Designing a minibinder against a Moraxella DotD/TraH family lipoprotein

A glycine lies at the heart of this site on the DotD/TraH family lipoprotein of Moraxella. It has no side chain, so it offers a partner only backbone, in a loop that joins a helix to a strand. The binder is a 94-residue miniprotein that approaches this surface with its third and fourth helices. All structures here are predicted, and every effect on binding is computed from them rather than measured.

Target sequence: MQKRFLPFVIGAGAVALTGCATTTHHINQANVQSYSPVEIIAQESQKAATAMQVLTKYRQAQSRTLDMRQASFENDKVYVDYIGKPRQLLASVAIKYGYRFIEVGNVRDLDTVNFTKVHGTPEDILINLNAKLGDTASIAINKQDKTITLIY

Starting binder: GAREAREFLREKIDQAAPYLSKREVRRARRALRRAGGSLRRLLRAFALLKLFIFRRLKQVPPSEPEVDRRLKRILFDVKKATAEVAAEYERENS

On helix 3 of the binder, K50 forms a salt bridge with target D135, and F54 rests against the glycine, G134. On helix 4, K72, R73 and L75 meet the target helix, F76 spans helix and strand, K79 reaches into the loop, and A83 touches target I151. Each variant is made from the running best, initially the starting binder, and compared with it.

1. Consider V60L. Relative to the running best, the predicted affinity of this binder for the target is neither raised nor lowered. Position 60 lies in a binder loop, where neither valine nor the larger leucine keeps contact with the target. Elsewhere, binder K72 gains a hydrogen bond to target N128, without evident benefit. The mutation is not kept.

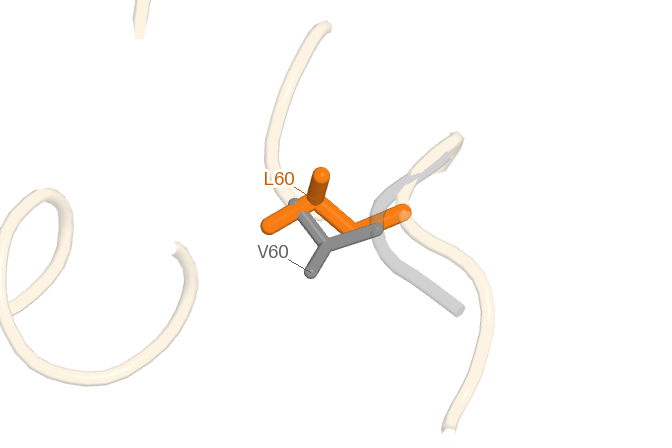
V60L is shown with no target residue near enough to draw; in the close-ups, the old side chain is gray, the new one orange and target residues blue. In every panel, a dashed line is a polar contact in that particular model; a bond that most other predictions lack is treated as absent in the text.

2. As a result of K72I, predicted affinity decreases sharply. The lysine, on helix 4, lies against N128 and A131 of the target helix. With isoleucine, the binder cannot be placed reliably on the target, so there are no new contacts to read. A short, branched side chain may lack both the reach and the polar tip that suit a neighboring asparagine. K72 stays.

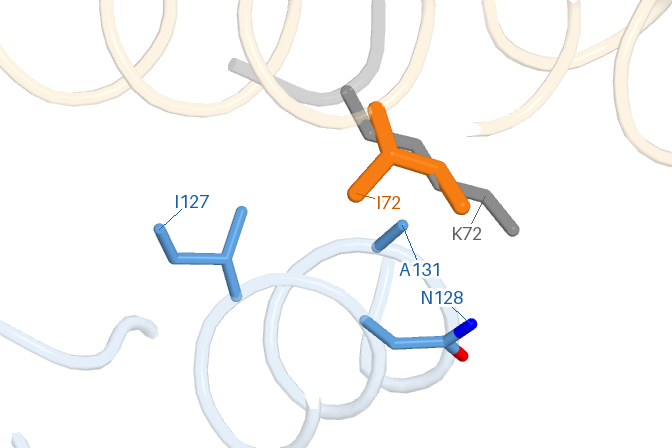
K72I is shown with target I127, N128 and A131.

3. Binding-wise, the K72L variant is predicted to be severely impaired. Leucine branches farther from the backbone than isoleucine and is more at home in a helix, yet it too yields no dependable complex. The shared result suggests that hydrocarbon alone cannot replace lysine against target N128 and A131, and that its length or charged amine matters. Lysine is retained.

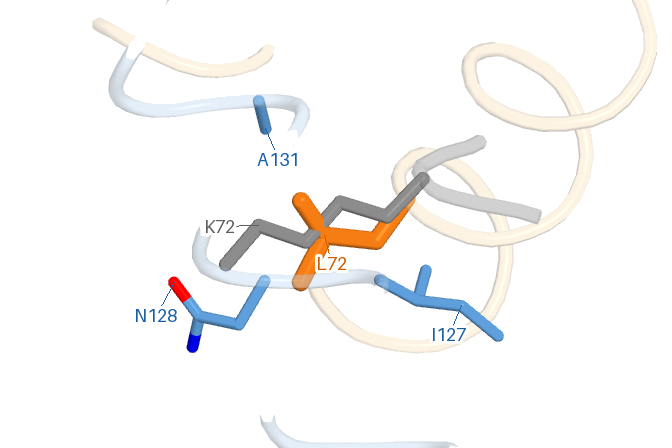
K72L is shown beside target I127, N128 and A131.

4. In models of the complex with the target, the R73F variant binds far less favorably than the running best. On helix 4, R73 makes a salt bridge with target E123 and leans on target I127. Phenylalanine could in principle cover an isoleucine, but it cannot pair with a carboxylate. The binder's position becomes uncertain, plausibly in part because that charge pair is gone, and the variant is dropped.

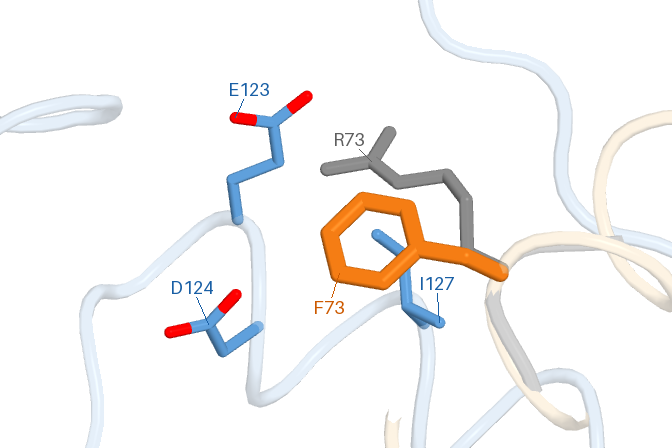
R73F is shown with target E123, D124 and I127.

5. R73E in the binder: predicted to be a much poorer binder than the running best. Again, no trustworthy arrangement of the two proteins emerges. The mutation puts a negative charge where arginine paired with target E123, and target D124 is also close. Attraction has probably given way to repulsion, so R73 remains.

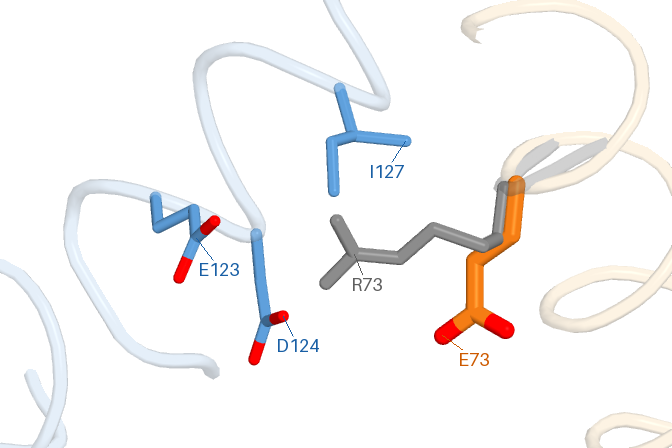
R73E is shown near target E123, D124 and I127.

6. Consider F54W. Relative to the running best, the predicted affinity of this binder for the target is lowered. From helix 3, phenylalanine packs against target G134, whereas tryptophan only grazes G134 and A131. A larger ring need not make more contact: the indole may be too broad to settle against this stretch of backbone. The mutation is discarded.

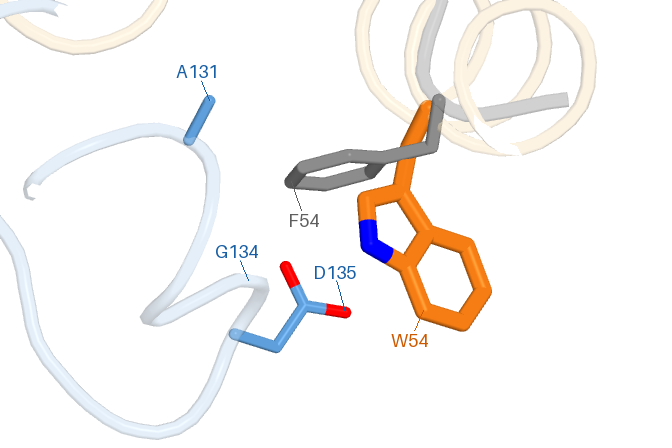
F54W is shown with target A131, G134 and D135.

7. As a result of E90A, predicted affinity holds. Position 90 is near the end of binder helix 4, and neither glutamate nor alanine has a lasting contact with the target. Removing a charge this far from the interface appears to matter little. The running best is unchanged.

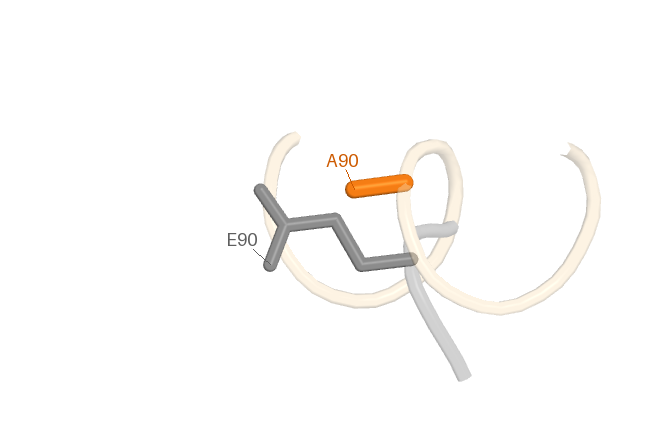
E90A is shown with no target residue within drawing range.

8. Binding-wise, the L75R variant is predicted to be greatly impaired. The leucine on helix 4 covers the methyl group of target A131, a simple nonpolar contact. With arginine, the model offers no convincing fit. A long, charged side chain is costly to bury against alanine, and the nearby positive charge of target K132 may add to the difficulty. L75 stays.

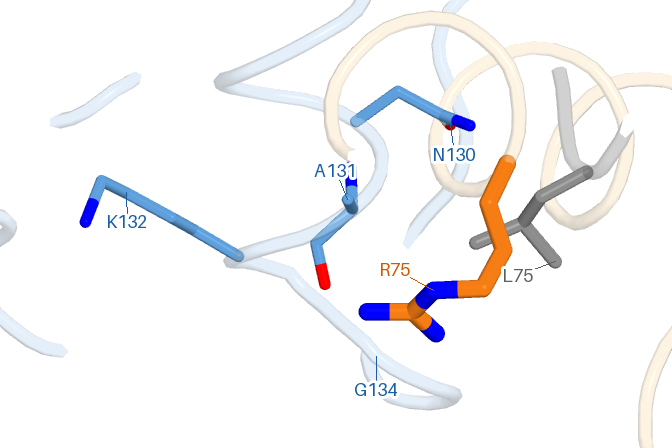
L75R is shown with the variant superimposed on the earlier design's pose, beside target N130, A131, K132 and G134.

9. In models of the complex, the K79T variant binds much less favorably than the running best. K79, on helix 4, hydrogen bonds to the backbone of target N130, G134 and A137 and to the N130 side chain, while lying along N130 and S138. Carbonyl oxygens left unpaired at the end of a helix are natural partners for a lysine amine. Threonine is uncharged and presumably too short to reach them, and it leaves the binding geometry unresolved. K79 is retained.

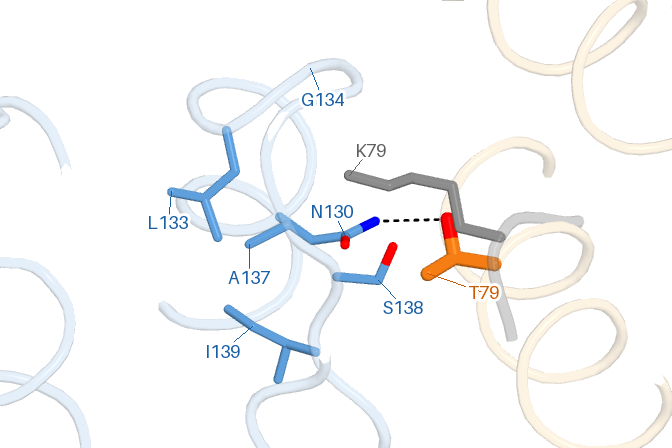
K79T is shown with target N130, L133, G134, A137, S138 and I139.

10. L75N in the binder: predicted to be a poorer binder than the running best. Asparagine is close to leucine in size, but it merely brushes target N130 and A131, where leucine sat firmly on A131. Together with L75R, this suggests that the position needs nonpolar character as well as a suitable size. The variant is set aside.

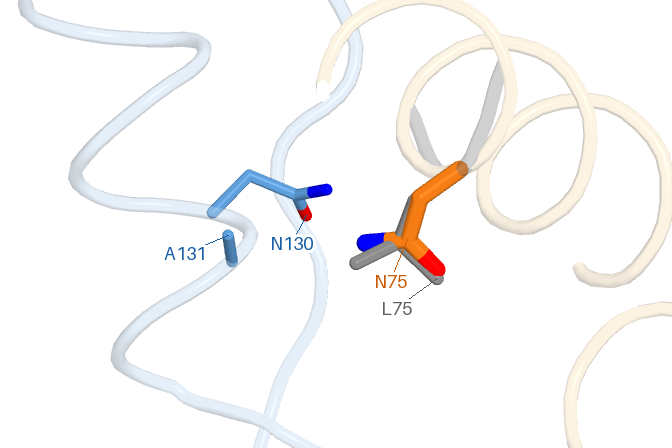
L75N is shown beside target N130 and A131.

11. Consider K80Q. Relative to the running best, the predicted affinity of this binder for the target is raised. The lysine on helix 4 scarcely reaches A140 and I141 of the target strand. Glutamine packs against A140 and hydrogen bonds to the backbone of I141, as suits an amide that can both donate and accept such bonds. Binder K72 also gains its hydrogen bond to target N128, but that appeared with V60L without benefit, so the strand contacts are the likelier explanation. K80Q becomes the running best.

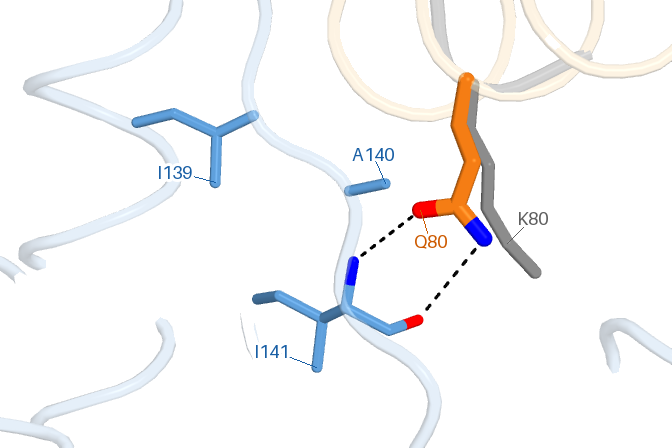
K80Q is shown with the old binder superimposed on the new pose, beside target I139, A140 and I141.

12. As a result of R73V, predicted affinity decreases. Valine preserves the contact with target I127 but gives up the salt bridge to E123. All three replacements at this position remove the positive charge and all fare worse, which points to the salt bridge as the main contribution of arginine. The milder loss here is hard to assign to valine, because this variant also carries Q80. R73 stays.

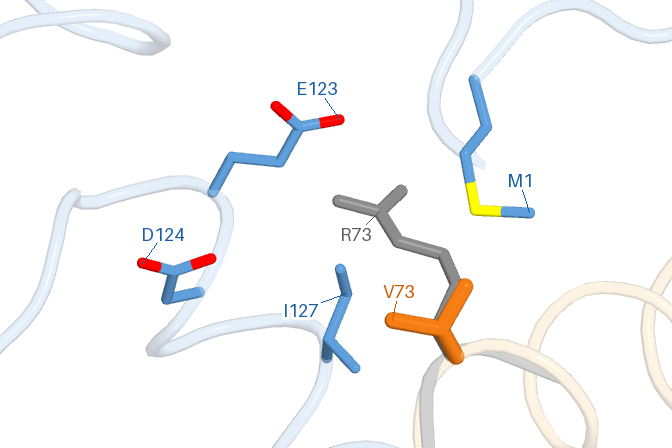
R73V is shown with target M1, E123, D124 and I127.

13. Binding-wise, the F54L variant is predicted to be improved. Leucine packs against target G134 just as phenylalanine does, and binder R73 loses its contact with target I127, so the contacts alone do not explain the gain. Given the result with tryptophan, a compact nonpolar side chain may simply fit the loop more comfortably than a ring. F54L is carried forward, joining K80Q in the running best.

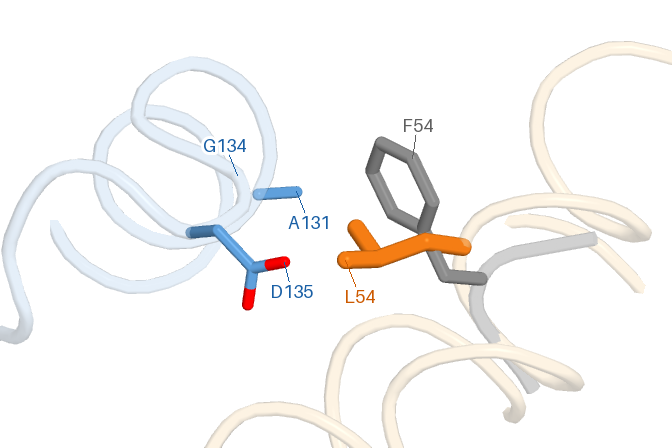
F54L is shown with target A131, G134 and D135.

14. In models of the complex, the K50Y variant binds far less favorably than the running best. K50, on helix 3, forms the salt bridge with D135 in the target loop. Tyrosine substitutes a bulky, neutral ring, and no well-defined complex is found. Loss of the charge pair probably contributes, and the ring may also be hard to accommodate. Lysine is kept.

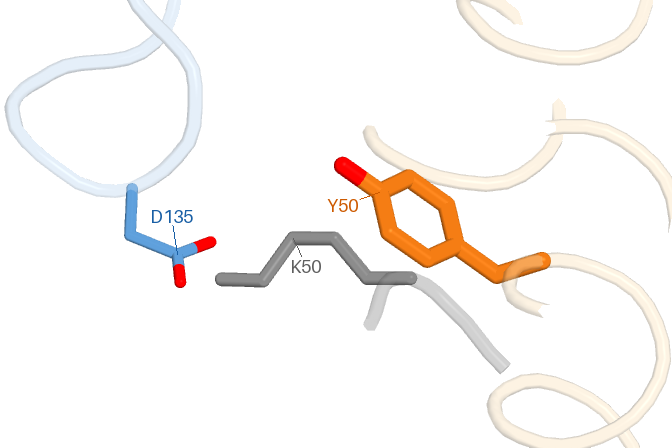
K50Y is shown beside target D135.

15. L54N in the binder: predicted to be a much poorer binder than the running best. The leucine's contact with target G134 disappears, and asparagine finds no lasting partner in its place. Binder R73 returns to target I127, but this does not compensate. Position 54 therefore seems to need a nonpolar surface, with the small polar amide perhaps preferring water to the loop. L54 stays.

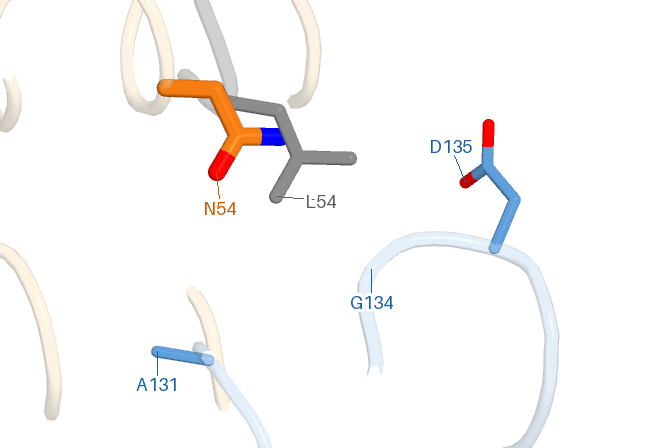
L54N is shown with target A131, G134 and D135.

16. Consider K50E. Relative to the running best, the predicted affinity of this binder for the target is lowered. The salt bridge is lost, and glutamate only skims target G134 and D135, as might be expected of like charges. Binder R73 again touches target I127. Both replacements of K50 support a role for its positive charge, although the contacts do not show why reversing it costs less than introducing tyrosine. The mutation is not kept.

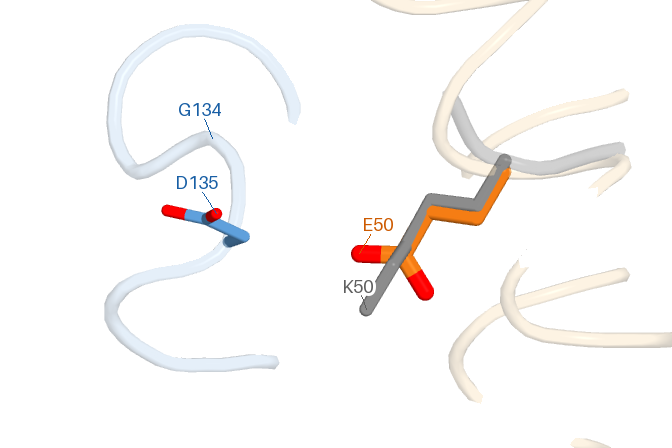
K50E is shown with target G134 and D135.

The best design overall is F54L+K80Q. It is predicted to bind far more favorably than the starting binder, and its interface is modelled with confidence.

Final binder: GAREAREFLREKIDQAAPYLSKREVRRARRALRRAGGSLRRLLRAFALLKLFILRRLKQVPPSEPEVDRRLKRILFDVKQATAEVAAEYERENS

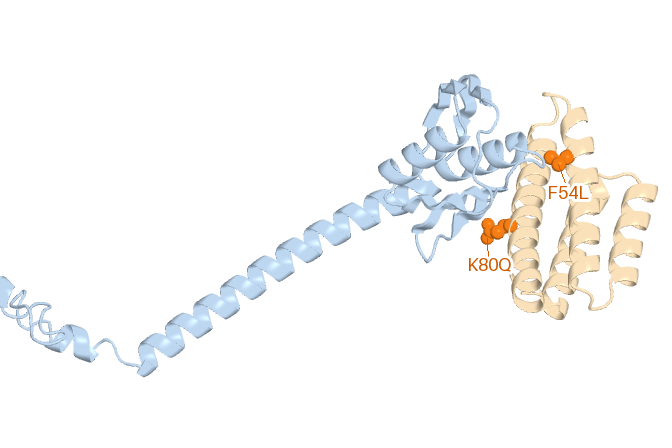
The whole final complex is shown with the target in pale blue, the binder in pale orange and the side chains changed by F54L+K80Q as orange spheres.

For this target, the predictions favor a nonpolar center surrounded by long side chains with well-matched polar tips. In the center, binder L54 covers target G134 and L75 covers A131. Leucine is the preferred residue of those tried at both positions. Binder F76 lies across target I127, N130, I139 and I141, which suggests a need for a large hydrophobic group, although no variant tests it.

Around that center, the models favor positive charges at binder K50 and R73, facing target D135 and E123. They also favor lysine at 72, to reach target N128, and at 79, to bond with N130 and the backbone of the loop. At 80, a neutral glutamine does better than lysine, apparently by engaging the strand at target A140 and I141.

The changes to avoid are removing or reversing the charges at binder positions 50 and 73, shortening the lysines at 72 and 79, placing polar residues at 54 or 75, and enlarging 54 to tryptophan. The mutations tried away from the interface, at 60 and 90, make no appreciable difference to predicted binding.